# Changing a minibinder against a bacterial DUF5615 protein

The target was a bacterial DUF5615 domain-containing protein.

Target sequence: MRRVLLDESLPRRLGGVLSGLEVVTVNEAGWSGTKNGELLRLASEHFDVFLTGDKNLPHQQNLRKISLGVVVVGGYSTKLEDLLPLVPRIREGIERVSGGELIIVEPE

Starting binder sequence: MPSARERRRRRREFRRELREFLDIVRAFLRRFRRGMPRETREAFREFMREELRYLGREFPDVL

In silico complex, binder last:
Amino acid sequence: MRRVLLDESLPRRLGGVLSGLEVVTVNEAGWSGTKNGELLRLASEHFDVFLTGDKNLPHQQNLRKISLGVVVVGGYSTKLEDLLPLVPRIREGIERVSGGELIIVEPE
Amino acid sequence: MPSARERRRRRREFRRELREFLDIVRAFLRRFRRGMPRETREAFREFMREELRYLGREFPDVL
Repeated sequence: MRRVLLDESLPRRLGGVLSGLEVVTVNEAGWSGTKNGELLRLASEHFDVFLTGDKNLPHQQNLRKISLGVVVVGGYSTKLEDLLPLVPRIREGIERVSGGELIIVEPE
Repeated sequence: MPSARERRRRRREFRRELREFLDIVRAFLRRFRRGMPRETREAFREFMREELRYLGREFPDVL
């Protein structure tokens, strides 16, 4: 069972619809306000997958050097009602992503 | 026993959480007025189920 860290850019309620996965928010982990570089370092020690709406993160960070898989979700909106149709693909991304890889899930 | 102040705080928090939940439900149903794909409907049902479980767990004395 994969452990998923849910980034602050995404609504906490998204974790609830990802049942069957061990989903922890950044706030629940005690890491609120942590900048992306340090956050990814901390997350790689405790989690398998980082789920975020921050599309700039792959351009700012060297993901190949960490054990963490990253799934970036959402198009123009990260409101829950816009993310719910994407849930099947988000689940698939979480299950398939390997450490150091990036998967992007957007509306069509 | 929680104090009267704590109970008022929890009641306000419950109302806020409930309002946010209902806002999401309304927005979702508006966007899919003409119907929704099966997998989207299943995700929405799961969302509603999990939110109701959350509210019951976090605010047992308010209900």

All structures and binding effects described here were inferred by computation rather than observed in experiments.

## A43V

With A43V, in the binder's second helix, the mutant ranked far higher than the starting design. Ala43 had rested against the target's Leu84 and Val87. Valine kept both and reached target Pro88, while binder Phe28 gained a contact with target Pro85. The larger side chain probably filled this nonpolar patch more fully. This mutant became the current lead.

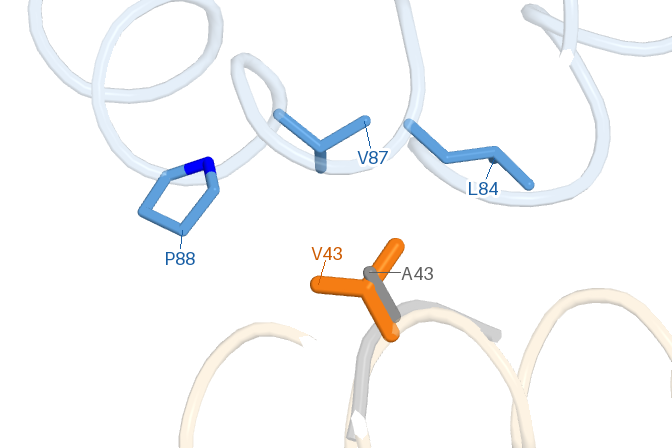
A43V beside target Leu84, Val87 and Pro88, with the old side chain in gray, the new one in orange and target residues in blue. Only one of the repeated predictions is pictured each time, with dashes for its possible hydrogen bonds; some don't hold up in repeat predictions, and the text doesn't count them.

## E50T

E50T left the modelled interaction about as strong as in the current lead. Like the glutamate before it, this second-helix threonine lay against target Gly16, and it added a hydrogen bond to that residue's backbone. However, the binder's Glu17, Glu51 and Tyr54 lost contacts with target Arg12 or Arg13, perhaps offsetting the gain. The change was not kept.

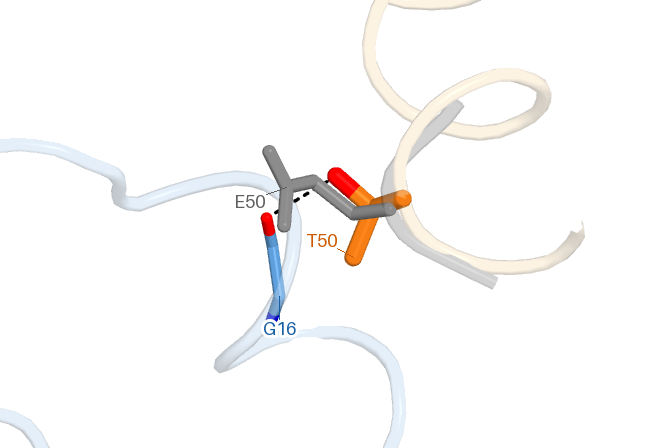
E50T beside target Gly16.

## R31E, F32V and E51P

Together, R31E, F32V and E51P made a far poorer predicted binder and were discarded. In the first helix, Arg31 had formed a salt bridge with target Asp82 and a hydrogen bond to the backbone of target Glu81. Glutamate, whose charge matches theirs, touched target Pro85 instead, while the smaller Val32 lost the contact Phe32 had made with that proline.

In the second helix, Pro51 gave up salt bridges to target Arg12 and Arg13 and may also have distorted the backbone. Any of the three changes could have contributed.

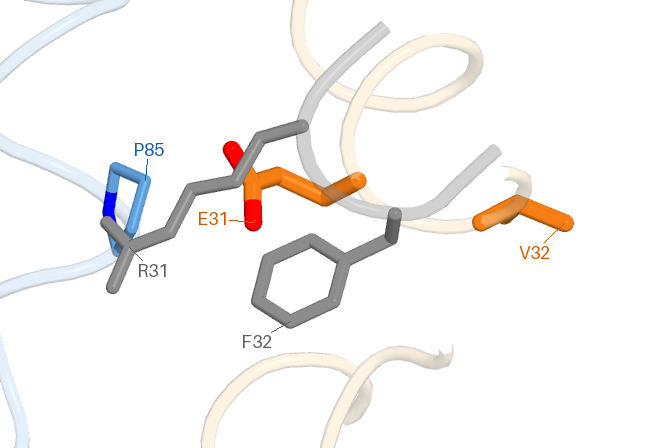
R31E and F32V near target Pro85, with the old binder superimposed on the new pose.

## E17V, E46W and E51W

The mutant carrying E17V, E46W and E51W ranked far lower than the current lead and was dropped. Binder Glu17 and Glu51 had paired with target Arg12 and Arg13, and binder Glu46 had contacted target Val17, Ser19 and Arg91. The mutant could not be placed reliably on the target, so its contacts were unknown. Removing polar partners from the arginines and adding bulky rings were both plausible causes.

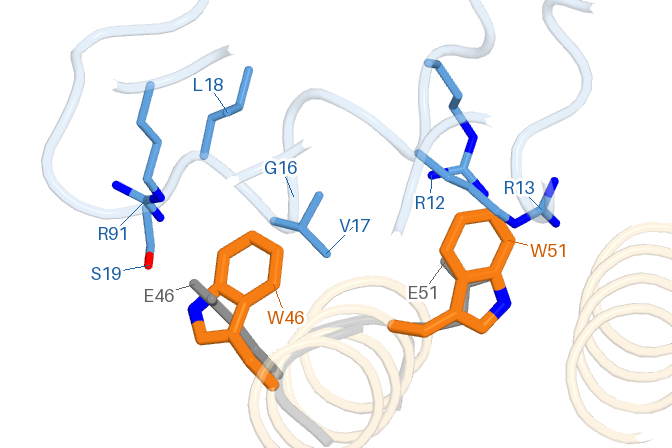
E46W and E51W overlaid on the earlier design's pose, with target Arg12, Arg13, Gly16, Val17, Leu18, Ser19 and Arg91.

## E17D

Shortening a first-helix acid with E17D made no real difference to the ranking. Aspartate kept the salt bridge to target Arg12 and the backbone hydrogen bond with target Arg13, but lost the salt bridge to the latter. Binder Glu51 also lost its bridge to Arg12. Apparently not every charge pair in this cluster was needed. The current lead stayed in place.

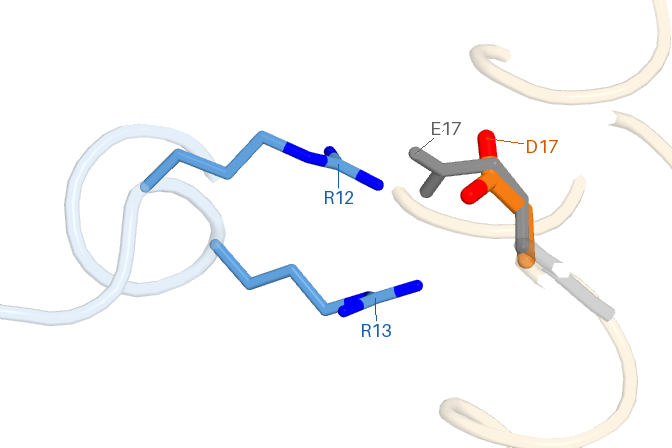
E17D with target Arg12 and Arg13.

## E20V, V43A and E46R

The modelled interaction got much weaker with E20V, V43A and E46R, so none was retained. In the first helix, Val20 still touched target Arg13 but could not replace the glutamate's salt bridge. Ala43 kept target Val87 but no longer reached Leu84 or Pro88. Binder Arg46 put a positive charge near target Arg91, where Glu46 had formed a salt bridge. Undoing A43V probably explained part of the decline, although the effects could not be separated.

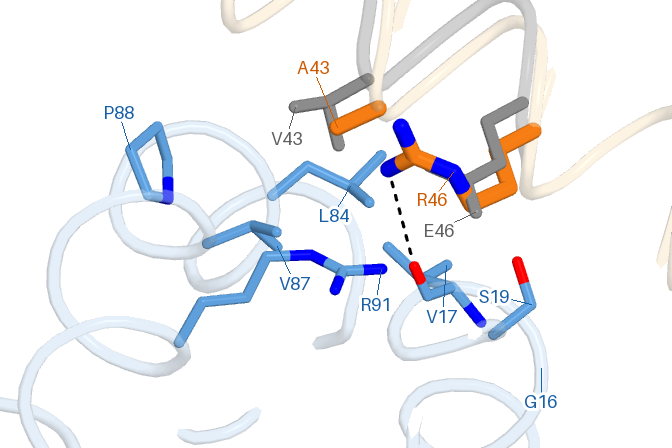
E46R and V43A among target Gly16, Val17, Ser19, Leu84, Val87, Pro88 and Arg91.

## A4P

The A4P mutant ranked about level with the current lead and did not replace it. Neither residue made a lasting contact with the target. The position lay at the start of the first helix, where proline is generally easier to accommodate than in the middle.

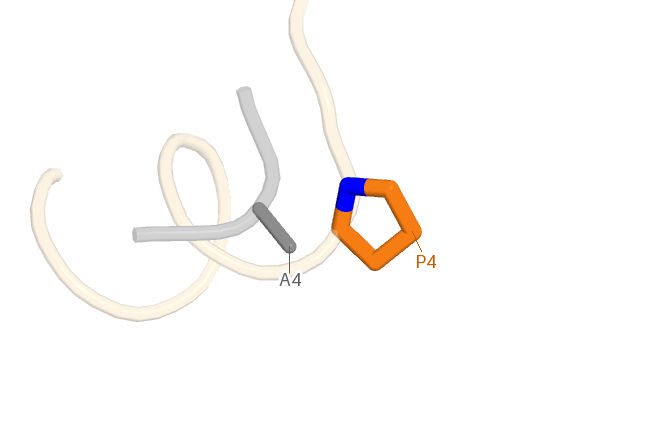
A4P, with no target residue near enough to draw.

## R26E

R26E gave neither a better nor a poorer predicted binder and was set aside. Although it reversed a charge in the first helix, neither side chain engaged the target consistently, which probably explained the tolerance.

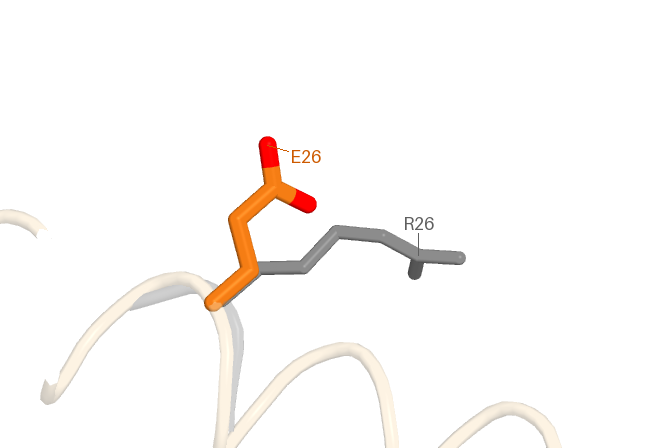
R26E, with no target residue within drawing range.

## R31K, F47L and E50T

Combining R31K, F47L and E50T produced a better predicted binder, which became the current lead. Lys31 preserved the salt bridge to target Asp82 but lost arginine's hydrogen bond to the backbone of target Glu81. In the second helix, Phe47 had touched the target's Arg13, Val17, Leu80 and Leu84, whereas leucine touched only Val17 and Leu80 in this model. Thr50 stayed against target Gly16.

Nearby, binder Val43 exchanged target Pro88 for Val17, and binder Phe28 left target Pro85. The helices may have settled more comfortably, but the contacts offered no clear explanation. E50T alone had been neutral, and no single change could be credited.

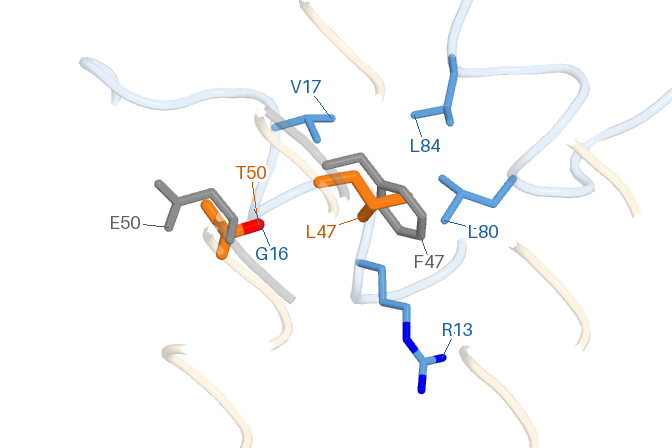
F47L and E50T with target Arg13, Gly16, Val17, Leu80 and Leu84.

## V43E

After V43E, the ranking was essentially unchanged. Glutamate lay against the same target residues as valine: Val17, Leu84 and Val87. Elsewhere, binder Phe28 gained target Leu80 and binder Phe32 lost target Pro85. Glutamate's methylene groups may have supplied the packing, suggesting that reach beyond alanine mattered more here than a wholly nonpolar side chain. The current lead kept valine.

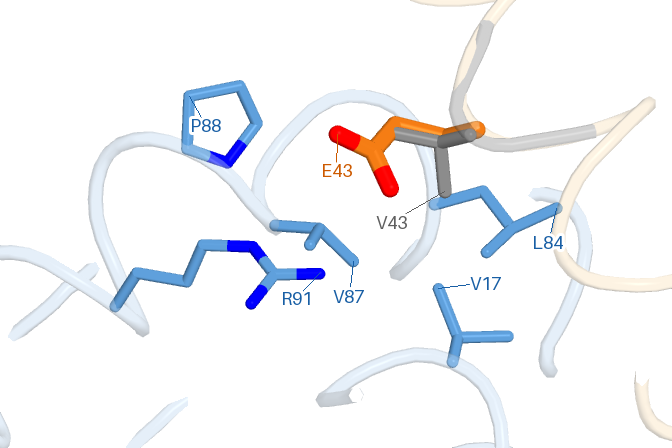
V43E beside target Val17, Leu84, Val87, Pro88 and Arg91.

## E17Q

E17Q made the modelled interaction stronger. Glutamine replaced the salt bridges to target Arg12 and Arg13 with hydrogen bonds and kept the backbone hydrogen bond with Arg13. Because binder Glu20 and Glu51 already supplied negative charge to this area, a neutral amide may have eased crowding among the acids while still satisfying the arginines. This mutant became the current lead.

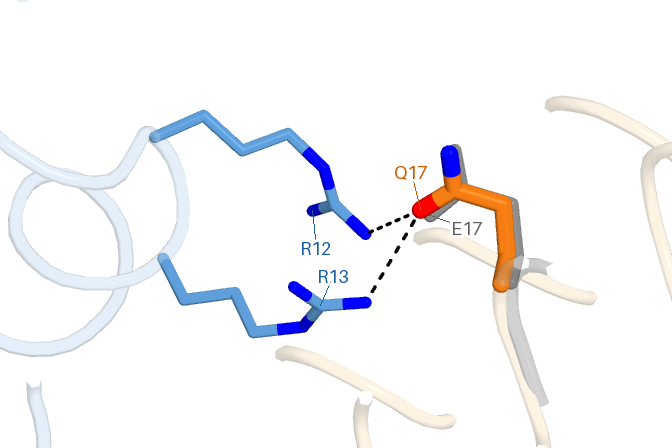
E17Q with target Arg12 and Arg13.

## L47I

The L47I mutant ranked lower and was rejected. In the current lead, Leu47 sat against the target's Val17, Leu80 and Leu84. Isoleucine kept Val17 and touched target Arg13 but lost both leucines, and binder Thr40 parted from target Pro85. Branching closer to the backbone may have disturbed how the second helix lay on the target.

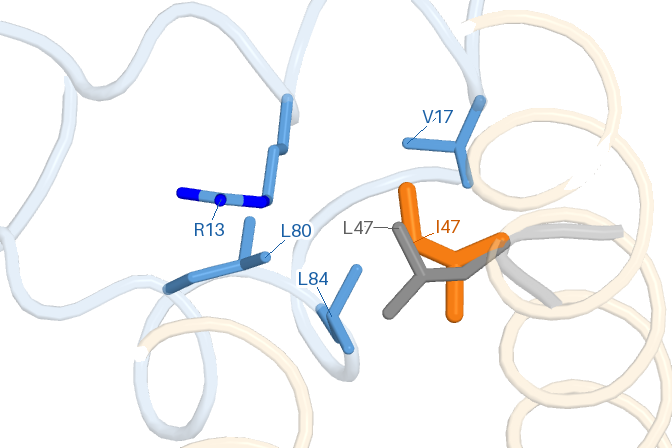
L47I among target Arg13, Val17, Leu80 and Leu84.

## L47A

With L47A, the modelled interaction held about steady. Of leucine's partners on the target, alanine retained only Leu84, so the contacts did not explain why the change cost so little. Set beside isoleucine, the result suggested that an awkward shape mattered more here than missing bulk. Leucine was carried forward.

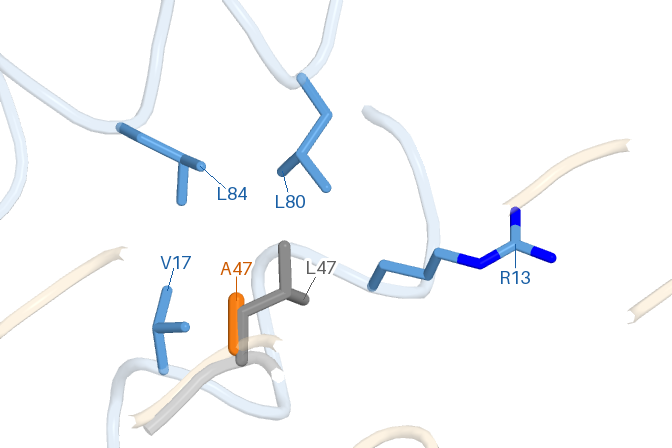
L47A among target Arg13, Val17, Leu80 and Leu84.

## P2L

P2L did not appreciably move the ranking and was not adopted. The position lay in the binder's N-terminal loop, where neither proline nor leucine made a persistent contact with the target.

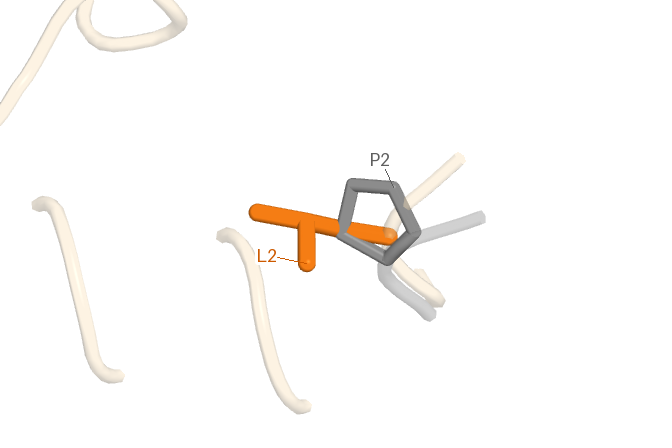
P2L, with no target residue close enough to show.

## Y54R

Y54R yielded a poorer predicted binder. Tyr54, in the second helix, had lain against target Arg12. Arginine instead brought a positive charge close to both Arg12 and Arg13 of the target, making repulsion a likely cause. Binder Gln17 also lost a hydrogen bond to Arg13, and binder Phe21 lost its packing against that residue. Tyrosine stayed.

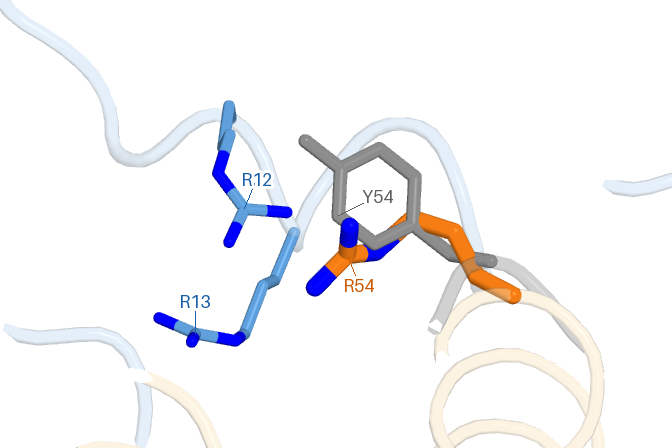
Y54R near target Arg12 and Arg13.

## Q17E, I24T and R33P

When Q17E, I24T and R33P were made together, the modelled interaction got weaker. Glu17 restored salt bridges to target Arg12 and Arg13, reversing an earlier favorable change. In the first helix, Thr24 kept isoleucine's contact with target Leu80 but not with Arg13. Loop position 33 had no stable target contact before or after.

Binder Glu20 also lost its salt bridge to Arg13, and binder Thr40 lost target Pro85. The reversion probably contributed, but each change's share was unknown. None was kept.

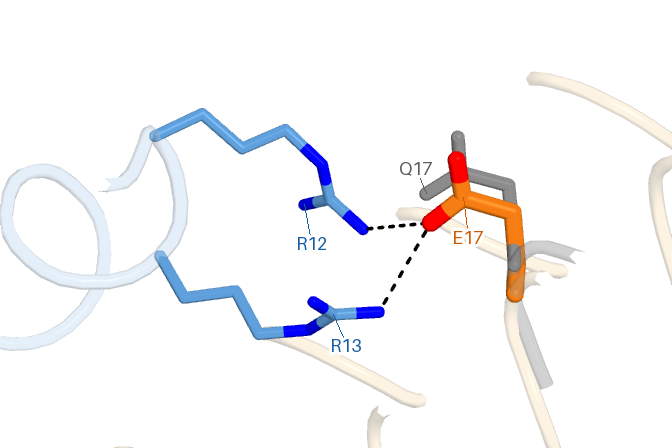
Q17E with target Arg12 and Arg13.

## R5E

The R5E mutant was about as good a predicted binder as the current lead, which remained in place. This charge reversal lay early in the first helix, where neither residue had a regular partner on the target.

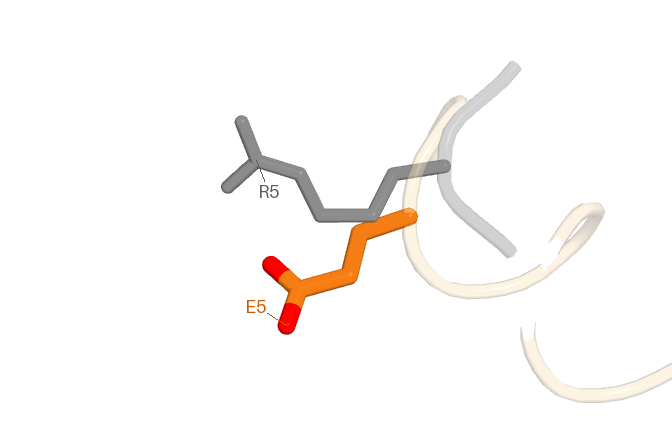
R5E, with no target residue near enough to include.

## E51D

E51D lowered the ranking and was not retained. Aspartate made the same salt bridges to target Arg12 and Arg13 as glutamate and still lay against Arg13. The differences appeared elsewhere: binder Phe21 lost Arg13, and binder Leu47 exchanged target Leu84 for Arg13. The shorter acid may have maintained its charge pairs at the expense of neighboring packing.

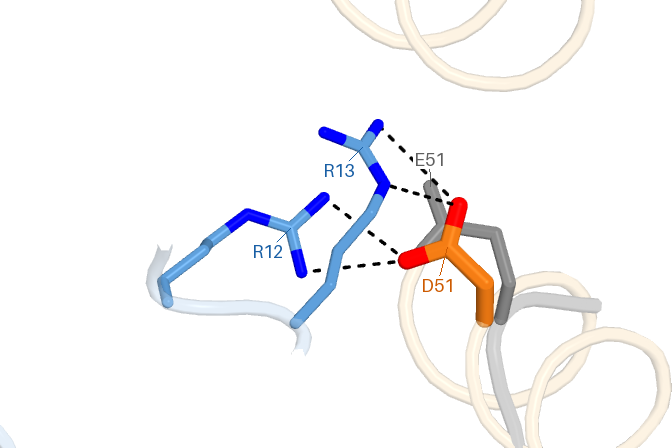
E51D with target Arg12 and Arg13.

## F32Y

F32Y left the mutant ranked alongside the current lead. Phe32, at the end of the first helix, had rested on target Pro85, whereas tyrosine only grazed it. Close contact there seemed dispensable, and the hydroxyl brought no evident benefit. Phenylalanine was kept.

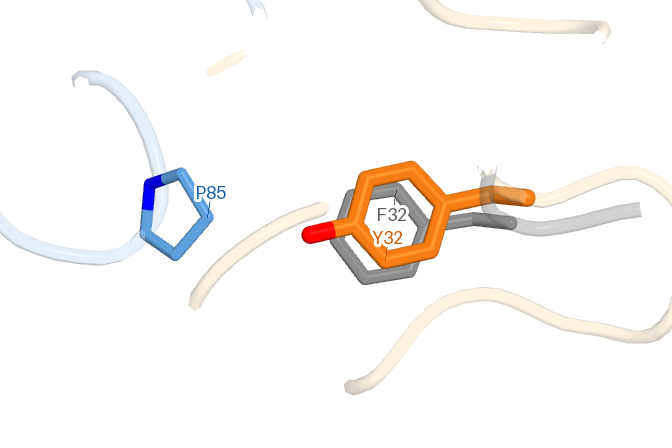
F32Y beside target Pro85.

## The final design: E17Q, R31K, A43V, F47L and E50T

The best design overall carried these five changes. It ranked far higher than the starting binder, and its interface was predicted with confidence.

Final binder sequence: MPSARERRRRRREFRRQLREFLDIVRAFLRKFRRGMPRETREVFRELMRTELRYLGREFPDVL

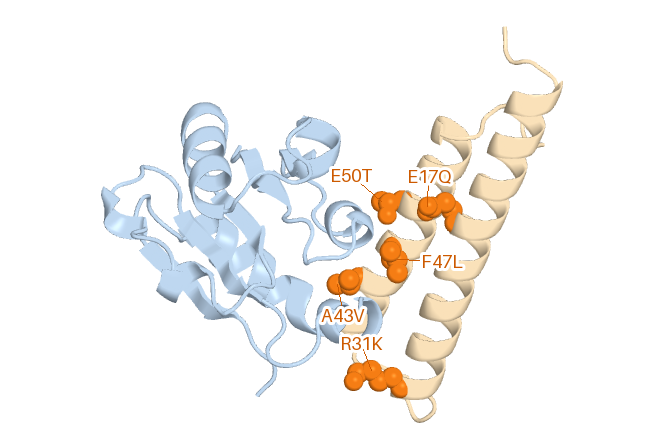
The final complex, with the target in pale blue, the binder in pale orange and side chains that differ from the start as orange spheres.

## What the predictions favored

Around the target's Arg12 and Arg13, the predictions favored a mix of neutral and acidic binder residues: glutamine at 17, glutamate rather than aspartate at 51, and tyrosine rather than arginine at 54. The binder's Glu20, Phe21 and Ile24 completed this region, though none was changed alone.

On the target's nonpolar patch of Val17, Leu80, Leu84 and Val87, the clearest gain came from enlarging binder position 43 from alanine to valine, and glutamate later served about equally well. Binder position 47 accepted leucine or alanine, while isoleucine ranked lower. Around this patch, the best design paired Lys31 with target Asp82, Phe28 with target Glu81 and Leu84, Glu46 with target Val17 and Ser19, and Thr50 with target Gly16.

The predictions argued against placing positive charge beside the target's arginines, and against combined changes that replaced several salt-bridging residues with nonpolar, helix-breaking or oppositely charged ones. Single changes away from the interface, at binder positions 2, 4, 5 and 26, offered no predicted advantage.